# Fitting a nanobody to a Mesorhizobium thermonuclease family protein

The site on this Mesorhizobium thermonuclease family protein poses a problem of mixed chemistry: carboxylates, arginines and exposed hydrophobic side chains lie close together, and a nanobody has to accommodate them all. Every structure and binding change here is computed from modelled interfaces, not measured.

Target: MRVFPGAALLLAAALQLAFTPGAGAADVTVVDGDSMIYDGRQVEIWGIIAPSRSETCTTLQNEKWDCGERAFSQLSAAASDPTFACEDKEPGFVVCHAGGLDVGLLLVKEGLVRARQGYKDVEARAREAGIGLWQ

Starting nanobody: EVQLVESGGGLVQAGGSLRLSCAASGFTSSIKITYWYRQAPGKEREWVAAITSDGSTAYADSVKGRFTISRDNSKNTVYLQMNSLKPEDTAVYYCNVVAEPNIYERTTYWGQGTQVTVSS

Backbone model:
Amino acid sequence: MRVFPGAALLLAAALQLAFTPGAGAADVTVVDGDSMIYDGRQVEIWGIIAPSRSETCTTLQNEKWDCGERAFSQLSAAASDPTFACEDKEPGFVVCHAGGLDVGLLLVKEGLVRARQGYKDVEARAREAGIGLWQ
Amino acid sequence: EVQLVESGGGLVQAGGSLRLSCAASGFTSSIKITYWYRQAPGKEREWVAAITSDGSTAYADSVKGRFTISRDNSKNTVYLQMNSLKPEDTAVYYCNVVAEPNIYERTTYWGQGTQVTVSS
Repeated sequence: MRVFPGAALLLAAALQLAFTPGAGAADVTVVDGDSMIYDGRQVEIWGIIAPSRSETCTTLQNEKWDCGERAFSQLSAAASDPTFACEDKEPGFVVCHAGGLDVGLLLVKEGLVRARQGYKDVEARAREAGIGLWQ
Repeated sequence: EVQLVESGGGLVQAGGSLRLSCAASGFTSSIKITYWYRQAPGKEREWVAAITSDGSTAYADSVKGRFTISRDNSKNTVYLQMNSLKPEDTAVYYCNVVAEPNIYERTTYWGQGTQVTVSS
């Protein structure tokens, strides 16, 4: 006797899986290299100061680069990672991780943003290595 | 004294257009970002659009292609041009300004809101 319990059970299981709220990534819109709408909340990344989005920077060799757009693009890439998640650190300021990496720390380490607090040693290393903003 | 004054709301037919203004005065610190929000009766306030001090913009999916945020630095005013209006755009529209009194602080200011009503 072949019963099609799978049609009703599969539909019920498919509906339950389709309606499971925890399966999706956060809804993120990046506004600039340190500011975003995170699940409808207006937040800034703790501990960093990004260049203005349209800002250009100049190297010691007088070469111009789009430092604002670079910071924005890097945060946008991190925000597109399915593991991207943020936790409140201070009112209106969040610490975010993607792939287990602190995104604010990574942005400072790559010389794409300046440190406000907490990441000043990381900034000092980026300055010493002549990376990004420090080139 | 810091003030934000929204204007330009009103009653409009579906498919019509309105331009909202957010005039900022009394700011002694740099404005970082201006946001537009809206709140329909019985609903939570939702983000609509943002513009940075250097003119970069972002939009909620529900308004992309219909709404345009812009600014006039000479008037210290941010605009929301709303085209192809739908009844679901009916809400009180608020501007919100984030200012930076120093590198460690952010201060947020809200306007009083302007009503937009879109009739079918």

Numbering runs sequentially along each chain rather than following an antibody scheme. All mutations are in the binder, and each variant is compared with the parent sequence, the best design up to that point.

## CDR1 and CDR2 around target Val31

The first variant combines Ile33Thr, Ala50Asn and Val98Ala. Binder Ile33 and Ala50 both rest on target Val31, while Val98 in CDR3 grazes target Gln42 and Glu44. Together they make for a far worse predicted binder, and the parent stays. No reliable pose emerges. Lost hydrophobic cover is a possible cause, but the mutations cannot be separated.

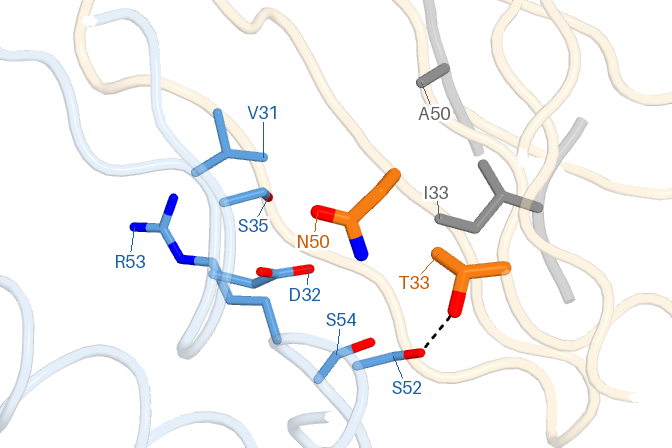
Ile33Thr and Ala50Asn near target Val31, Asp32 and Arg53, with old side chains gray, new ones orange and target residues blue. Each close-up shows one of several predicted models, with close polar atoms joined by dashes; only those that persist from model to model count as bonds in the text.

Next, Ile33Asn alone replaces one of those contacts with target Val31. It improves predicted binding and becomes the parent. Asn33 only brushes target Val31, Asp32 and Ser35, but binder Lys32 trades its salt bridge to target Glu44 for one to Asp32, and CDR3 gains contacts with target Ile49 and Arg116. A compact amide may suit this partly polar spot and let its neighbors settle.

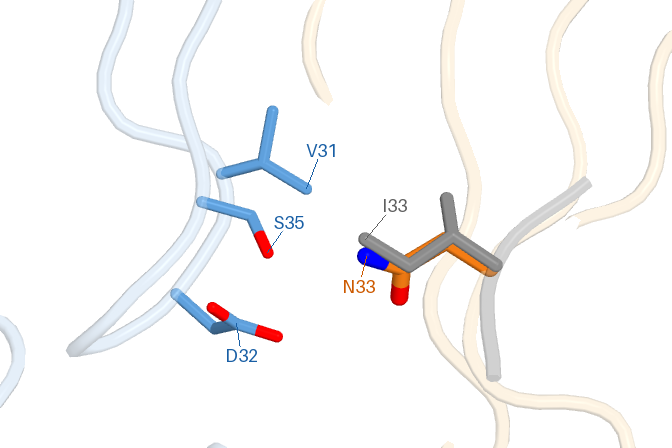
Ile33Asn beside target Val31, Asp32 and Ser35.

Thr52Ala, Asp54Met and Tyr104Trp come together. In CDR2, Thr52 lightly touches target Val31 and Asp32, and Asp54 hydrogen-bonds to target Arg53 and Ser54; in CDR3, the Tyr104 backbone bonds to target Arg116. Predicted affinity sinks far below the parent's, so the variant is dropped. It has no dependable pose, though methionine's inability to replace aspartate's hydrogen bonds may contribute.

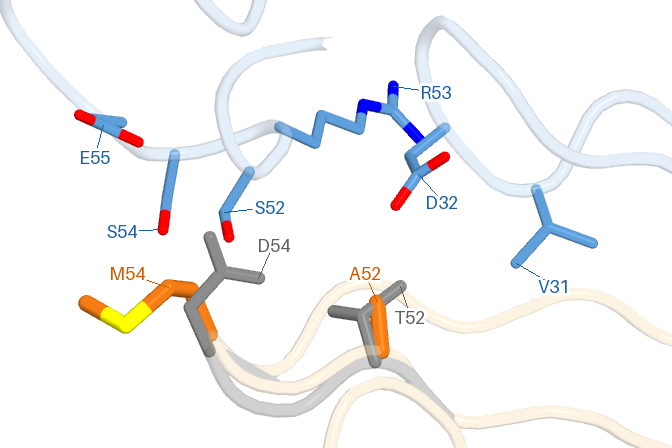
Asp54Met and Thr52Ala near target Val31, Arg53 and Ser54.

## The charged contacts of CDR1 and CDR3

Lys32Arg and Arg106Val alter two cations. Binder Lys32 pairs with target Asp32 and Asp34, and Arg106 with target Asp34 and Glu44. The calculations indicate that the combination strongly disfavors complex formation, and it is discarded. The model cannot place it confidently. Valine removes a charge from an acidic patch, which makes it the likelier culprit.

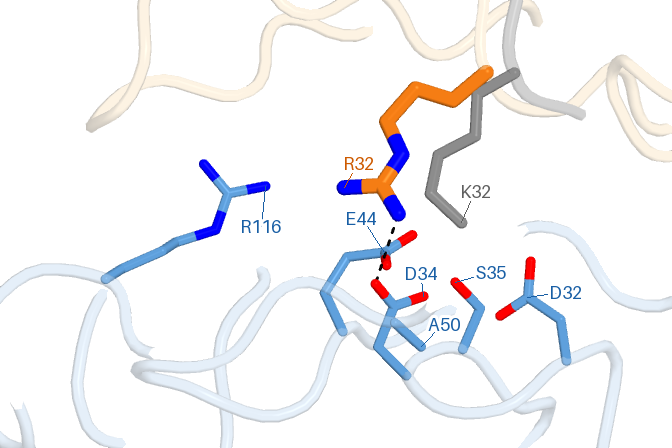
Lys32Arg among target Asp32, Asp34, Ser35 and Glu44.

Ile103Asp changes a CDR3 residue that lies against target Ile49 and bonds through its backbone to target Arg116. The mutation is predicted to be beneficial and is carried forward. Asp103 keeps both contacts and adds a salt bridge to target Arg114, a plausible source of the gain. Binder Tyr104 meanwhile exchanges its hydrogen bond to target Arg116 for packing.

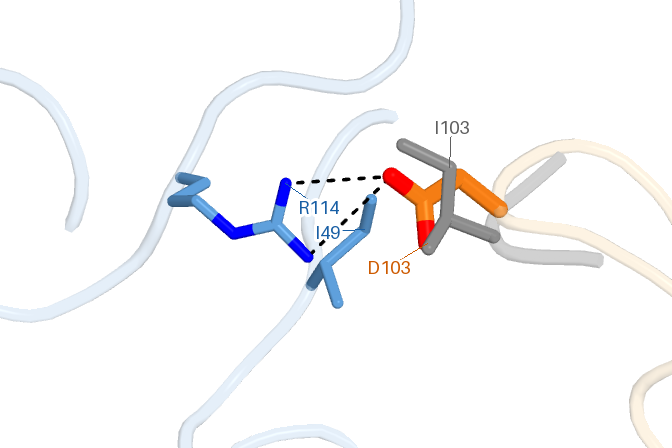
Ile103Asp beside target Ile49 and Arg114.

Lys32Arg returns with Ala58Leu. Binder Lys32 still bridges the two target aspartates and bonds to target Ser35, while Ala58 in CDR2 hardly reaches target Thr29. The modelled hold on the target is stronger, making this the new parent. Arg32 retains both bridges, bonds to the backbone of target Ala50 and touches target Ser52; Leu58 covers target Thr29 and Val31. The pose shifts, bringing binder Tyr35 onto target Val31 and rearranging CDR2's hydrogen bonds. Either mutation could be responsible, but arginine's fit here points further toward Arg106Val in the earlier loss.

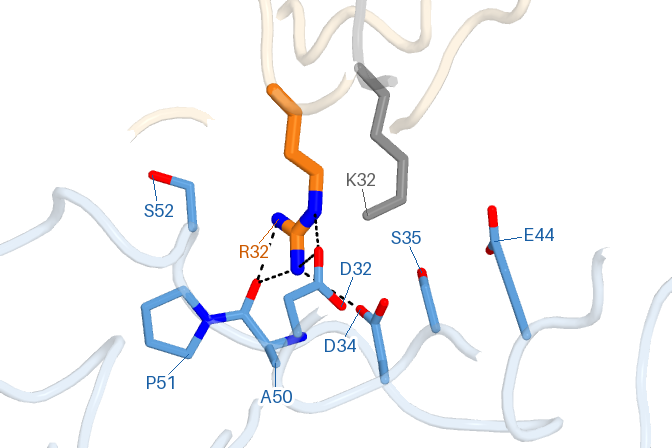
Lys32Arg with target Asp32, Asp34, Ala50 and Ser52.

Arg32Phe, Tyr35Arg and Asp103Ser replace, respectively, that aspartate-binding arginine, a CDR1 ring lying across target Val31, Ile37 and Gln42, and the partner of target Arg114. They make for a much poorer predicted binder, leaving the parent in place. No trustworthy pose is found. Putting a ring among carboxylates and a charge on a hydrophobic patch probably mismatches both surfaces.

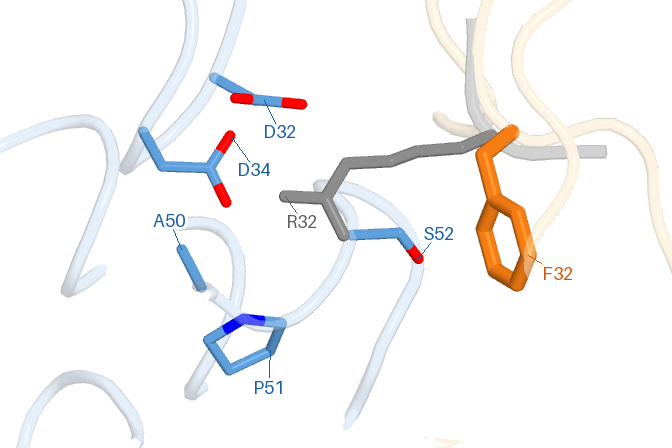
Arg32Phe, laid onto the parent's pose, near target Asp32, Asp34 and Ser52.

Glu100Ser, Asp103Ser and Arg106Lys all fall in CDR3. Binder Glu100 and Asp103 both sit near target Glu55, with Asp103 also bridging to target Arg114; Arg106 pairs with target Asp34 and Glu44. Introduced together, they improve predicted binding and are kept. Ser100 skims target Ile49, Ser103 rests on target Arg114, and Lys106 preserves both salt bridges while adding a hydrogen bond to target Ser35. Relief of repulsion near Glu55 may outweigh the lost bridge, although no mutation is isolated.

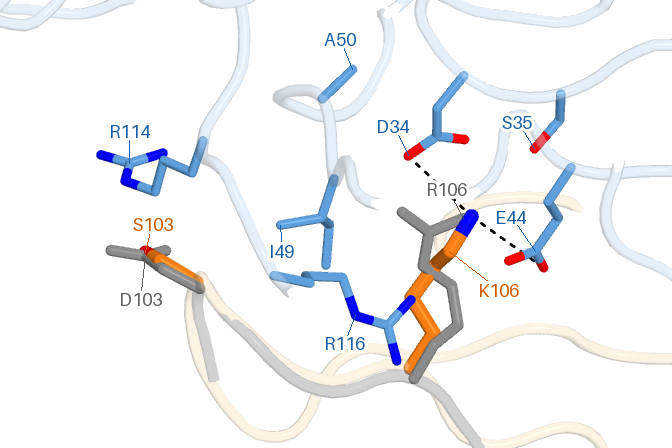
Arg106Lys and Asp103Ser near target Asp34, Ser35, Glu44 and Arg114.

## Binder positions 32 to 35 and the CDR3 tip

Tyr35Lys, Ser103Ile and Tyr104Phe follow. Binder Tyr35 covers the target's Val31 and Ile37 patch, Ser103 and Tyr104 lean on target Arg114, and Tyr104 also hydrogen-bonds to target Arg116 and Arg127. Predicted affinity falls well below the parent's, and the variant is set aside. Lys35 makes little contact, Ile103 meets target Pro51 and Glu55, and Phe104 packs widely but loses both hydrogen bonds. Binder Arg32 also loses its bridge to target Asp34. The extra packing apparently cannot repay these losses.

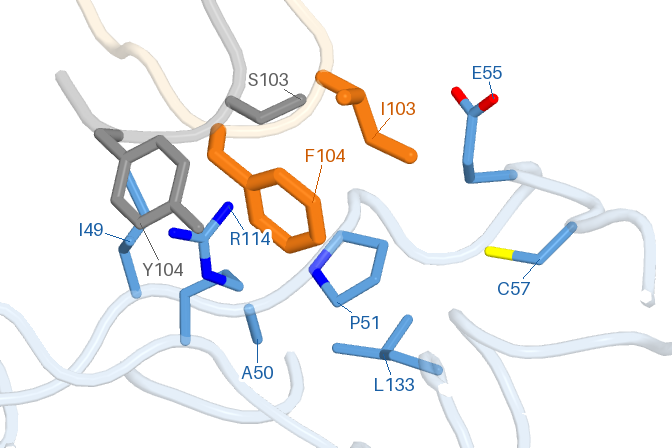
Tyr104Phe and Ser103Ile near target Ile49, Pro51, Glu55 and Arg114.

Asn33Trp replaces an amide that now touches target Val31 and hydrogen-bonds to target Asp32. The calculations have it heavily disfavoring the complex, so Asn33 stays. The indole packs against target Val31, Asp32 and Ser35, but the hydrogen bond disappears, as does binder Thr52's contact with target Arg53. Along with the isoleucine comparison, this suggests that polarity and modest size matter more here than hydrophobic bulk.

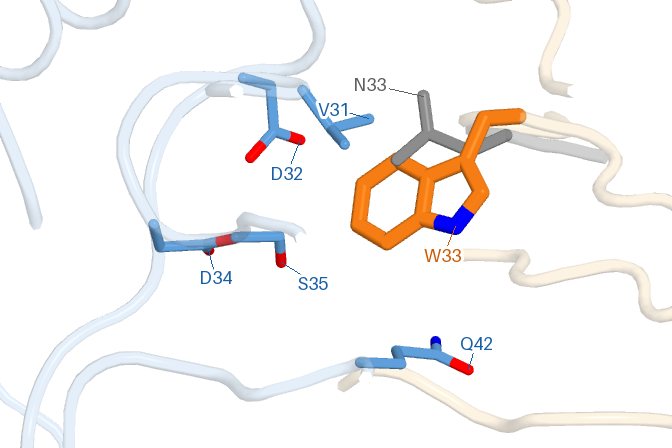
Asn33Trp against target Val31, Asp32 and Ser35.

Tyr35Glu and Ser103Asp put acids in place of the ring on target Val31 and Ile37 and the serine on target Arg114. The pair is predicted to be very detrimental and is not retained. The binder docks differently: Glu35 pairs with target Arg116 but sits near target Glu44, while Asp103 grazes target Ile37 and Gln42. Since an earlier parent accommodated Asp103, losing the ring is the likelier cause.

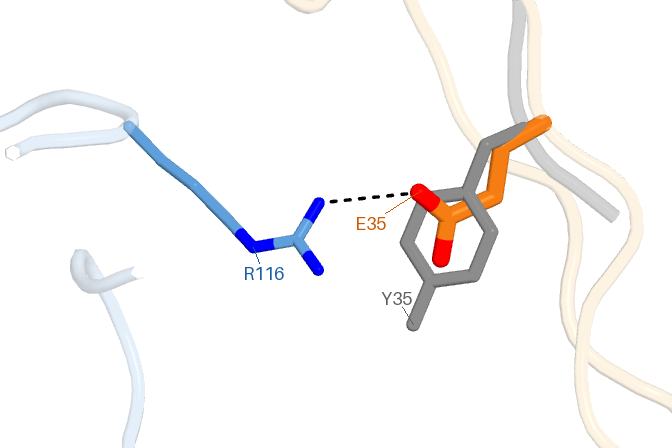
Tyr35Glu near target Arg116, with the parent laid onto the new pose.

Arg32Gly, Thr52Ile and Tyr104Val change binder residues that contact the target's aspartate pair, its Arg53, and its Arg114, Arg116 and Arg127, respectively. The predicted hold is far weaker, and the parent stands. Without a credible pose blame is hard to assign, but stripping two large interface side chains at once is probably costly.

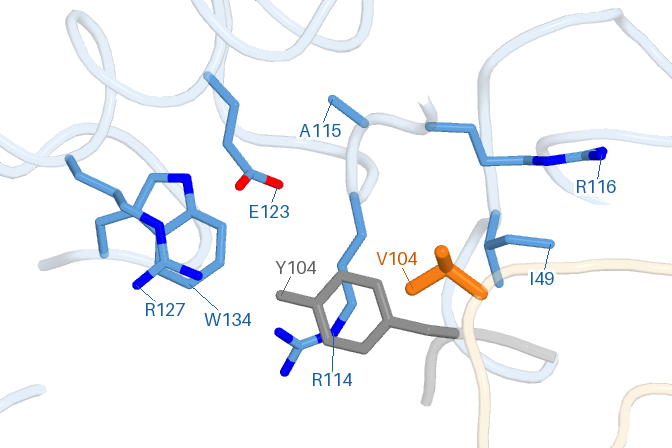
Tyr104Val near target Arg114, Arg116 and Arg127.

Tyr104Glu alone changes the ring among those three target arginines. It makes for a worse predicted binder and is not adopted. Despite the nearby positive charges, Glu104 merely brushes target Ile49 and Arg116 and forms no salt bridge. It seems to lack tyrosine's reach and flat packing surface.

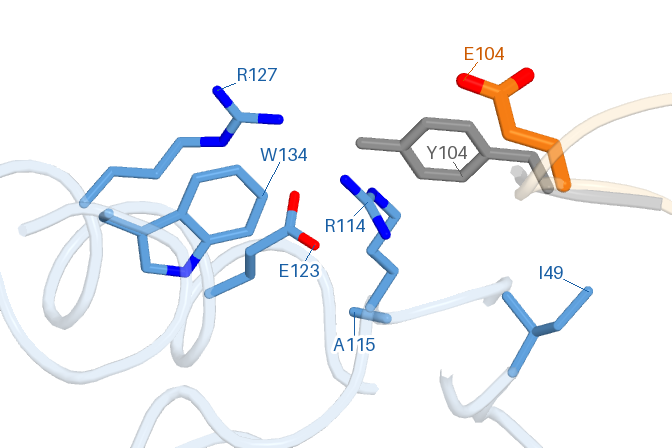
Tyr104Glu near target Ile49, Arg114, Glu123 and Arg127.

Tyr35Val shrinks the side chain spanning target Val31, Ile37 and Gln42. It severely impairs predicted binding, so tyrosine stays. The model finds no convincing pose. This single mutation suggests that hydrophobicity alone is insufficient and that the patch needs a broad side chain.

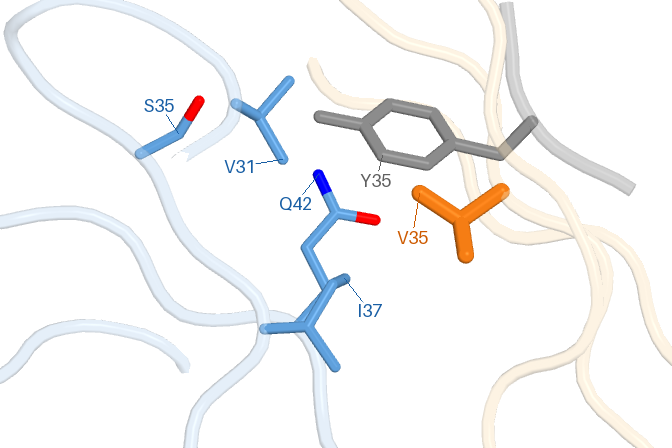
Tyr35Val opposite target Val31, Ile37 and Gln42.

Ser103Gly and Tyr104Leu alter both CDR3 residues resting on target Arg114. Computed affinity drops far beneath the parent's, and neither is kept. Gly103 scarcely touches target Ile49, and Leu104 keeps only the backbone bond to target Arg116. Losing the Arg114 packing and the Arg127 hydrogen bond probably hurts, and glycine may loosen the loop.

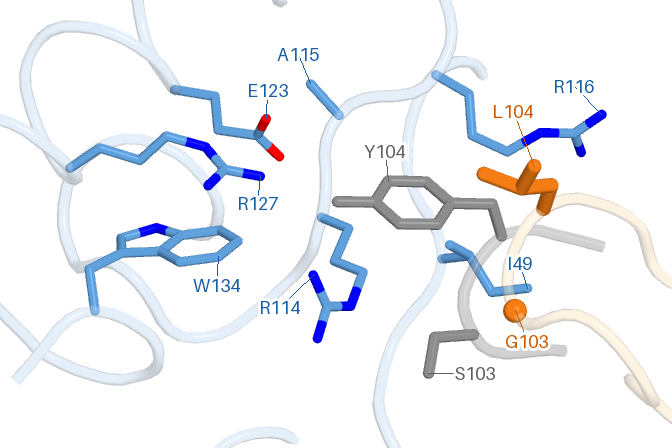
Tyr104Leu and Ser103Gly near target Ile49, Arg114, Arg116 and Arg127.

## The whole interface

The best design carries Lys32Arg, Ile33Asn, Ala58Leu, Glu100Ser, Ile103Ser and Arg106Lys. It is predicted to bind far better than the start, with a confidently modelled interface.

Final nanobody: EVQLVESGGGLVQAGGSLRLSCAASGFTSSIRNTYWYRQAPGKEREWVAAITSDGSTLYADSVKGRFTISRDNSKNTVYLQMNSLKPEDTAVYYCNVVASPNSYEKTTYWGQGTQVTVSS

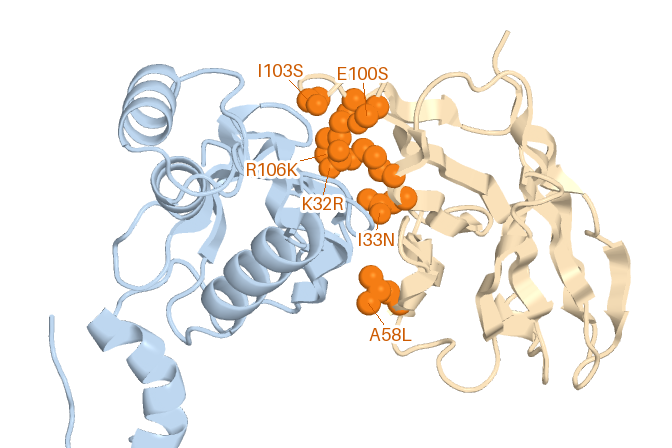
The final complex, with the target pale blue, the binder pale orange and side chains that differ from the start as orange spheres.

The predictions favor cations at binder positions 32 and 106, facing target Asp32, Asp34 and Glu44, and a compact hydrogen-bonding residue at 33. They favor tyrosine at 35, covering target Val31 and Ile37 with Leu58 also on Val31, and tyrosine at 104, packing on target Arg114 and bonding to Arg127. With less direct evidence, they support polar CDR2 residues against target Ser52 to Ser54, and serines at 100 and 103 where acids sat near target Glu55.

They argue against bulk at 33, small or charged replacements for either tyrosine, and removing the cations. A nearby opposite charge or extra packing does not, by itself, promise a better predicted binder.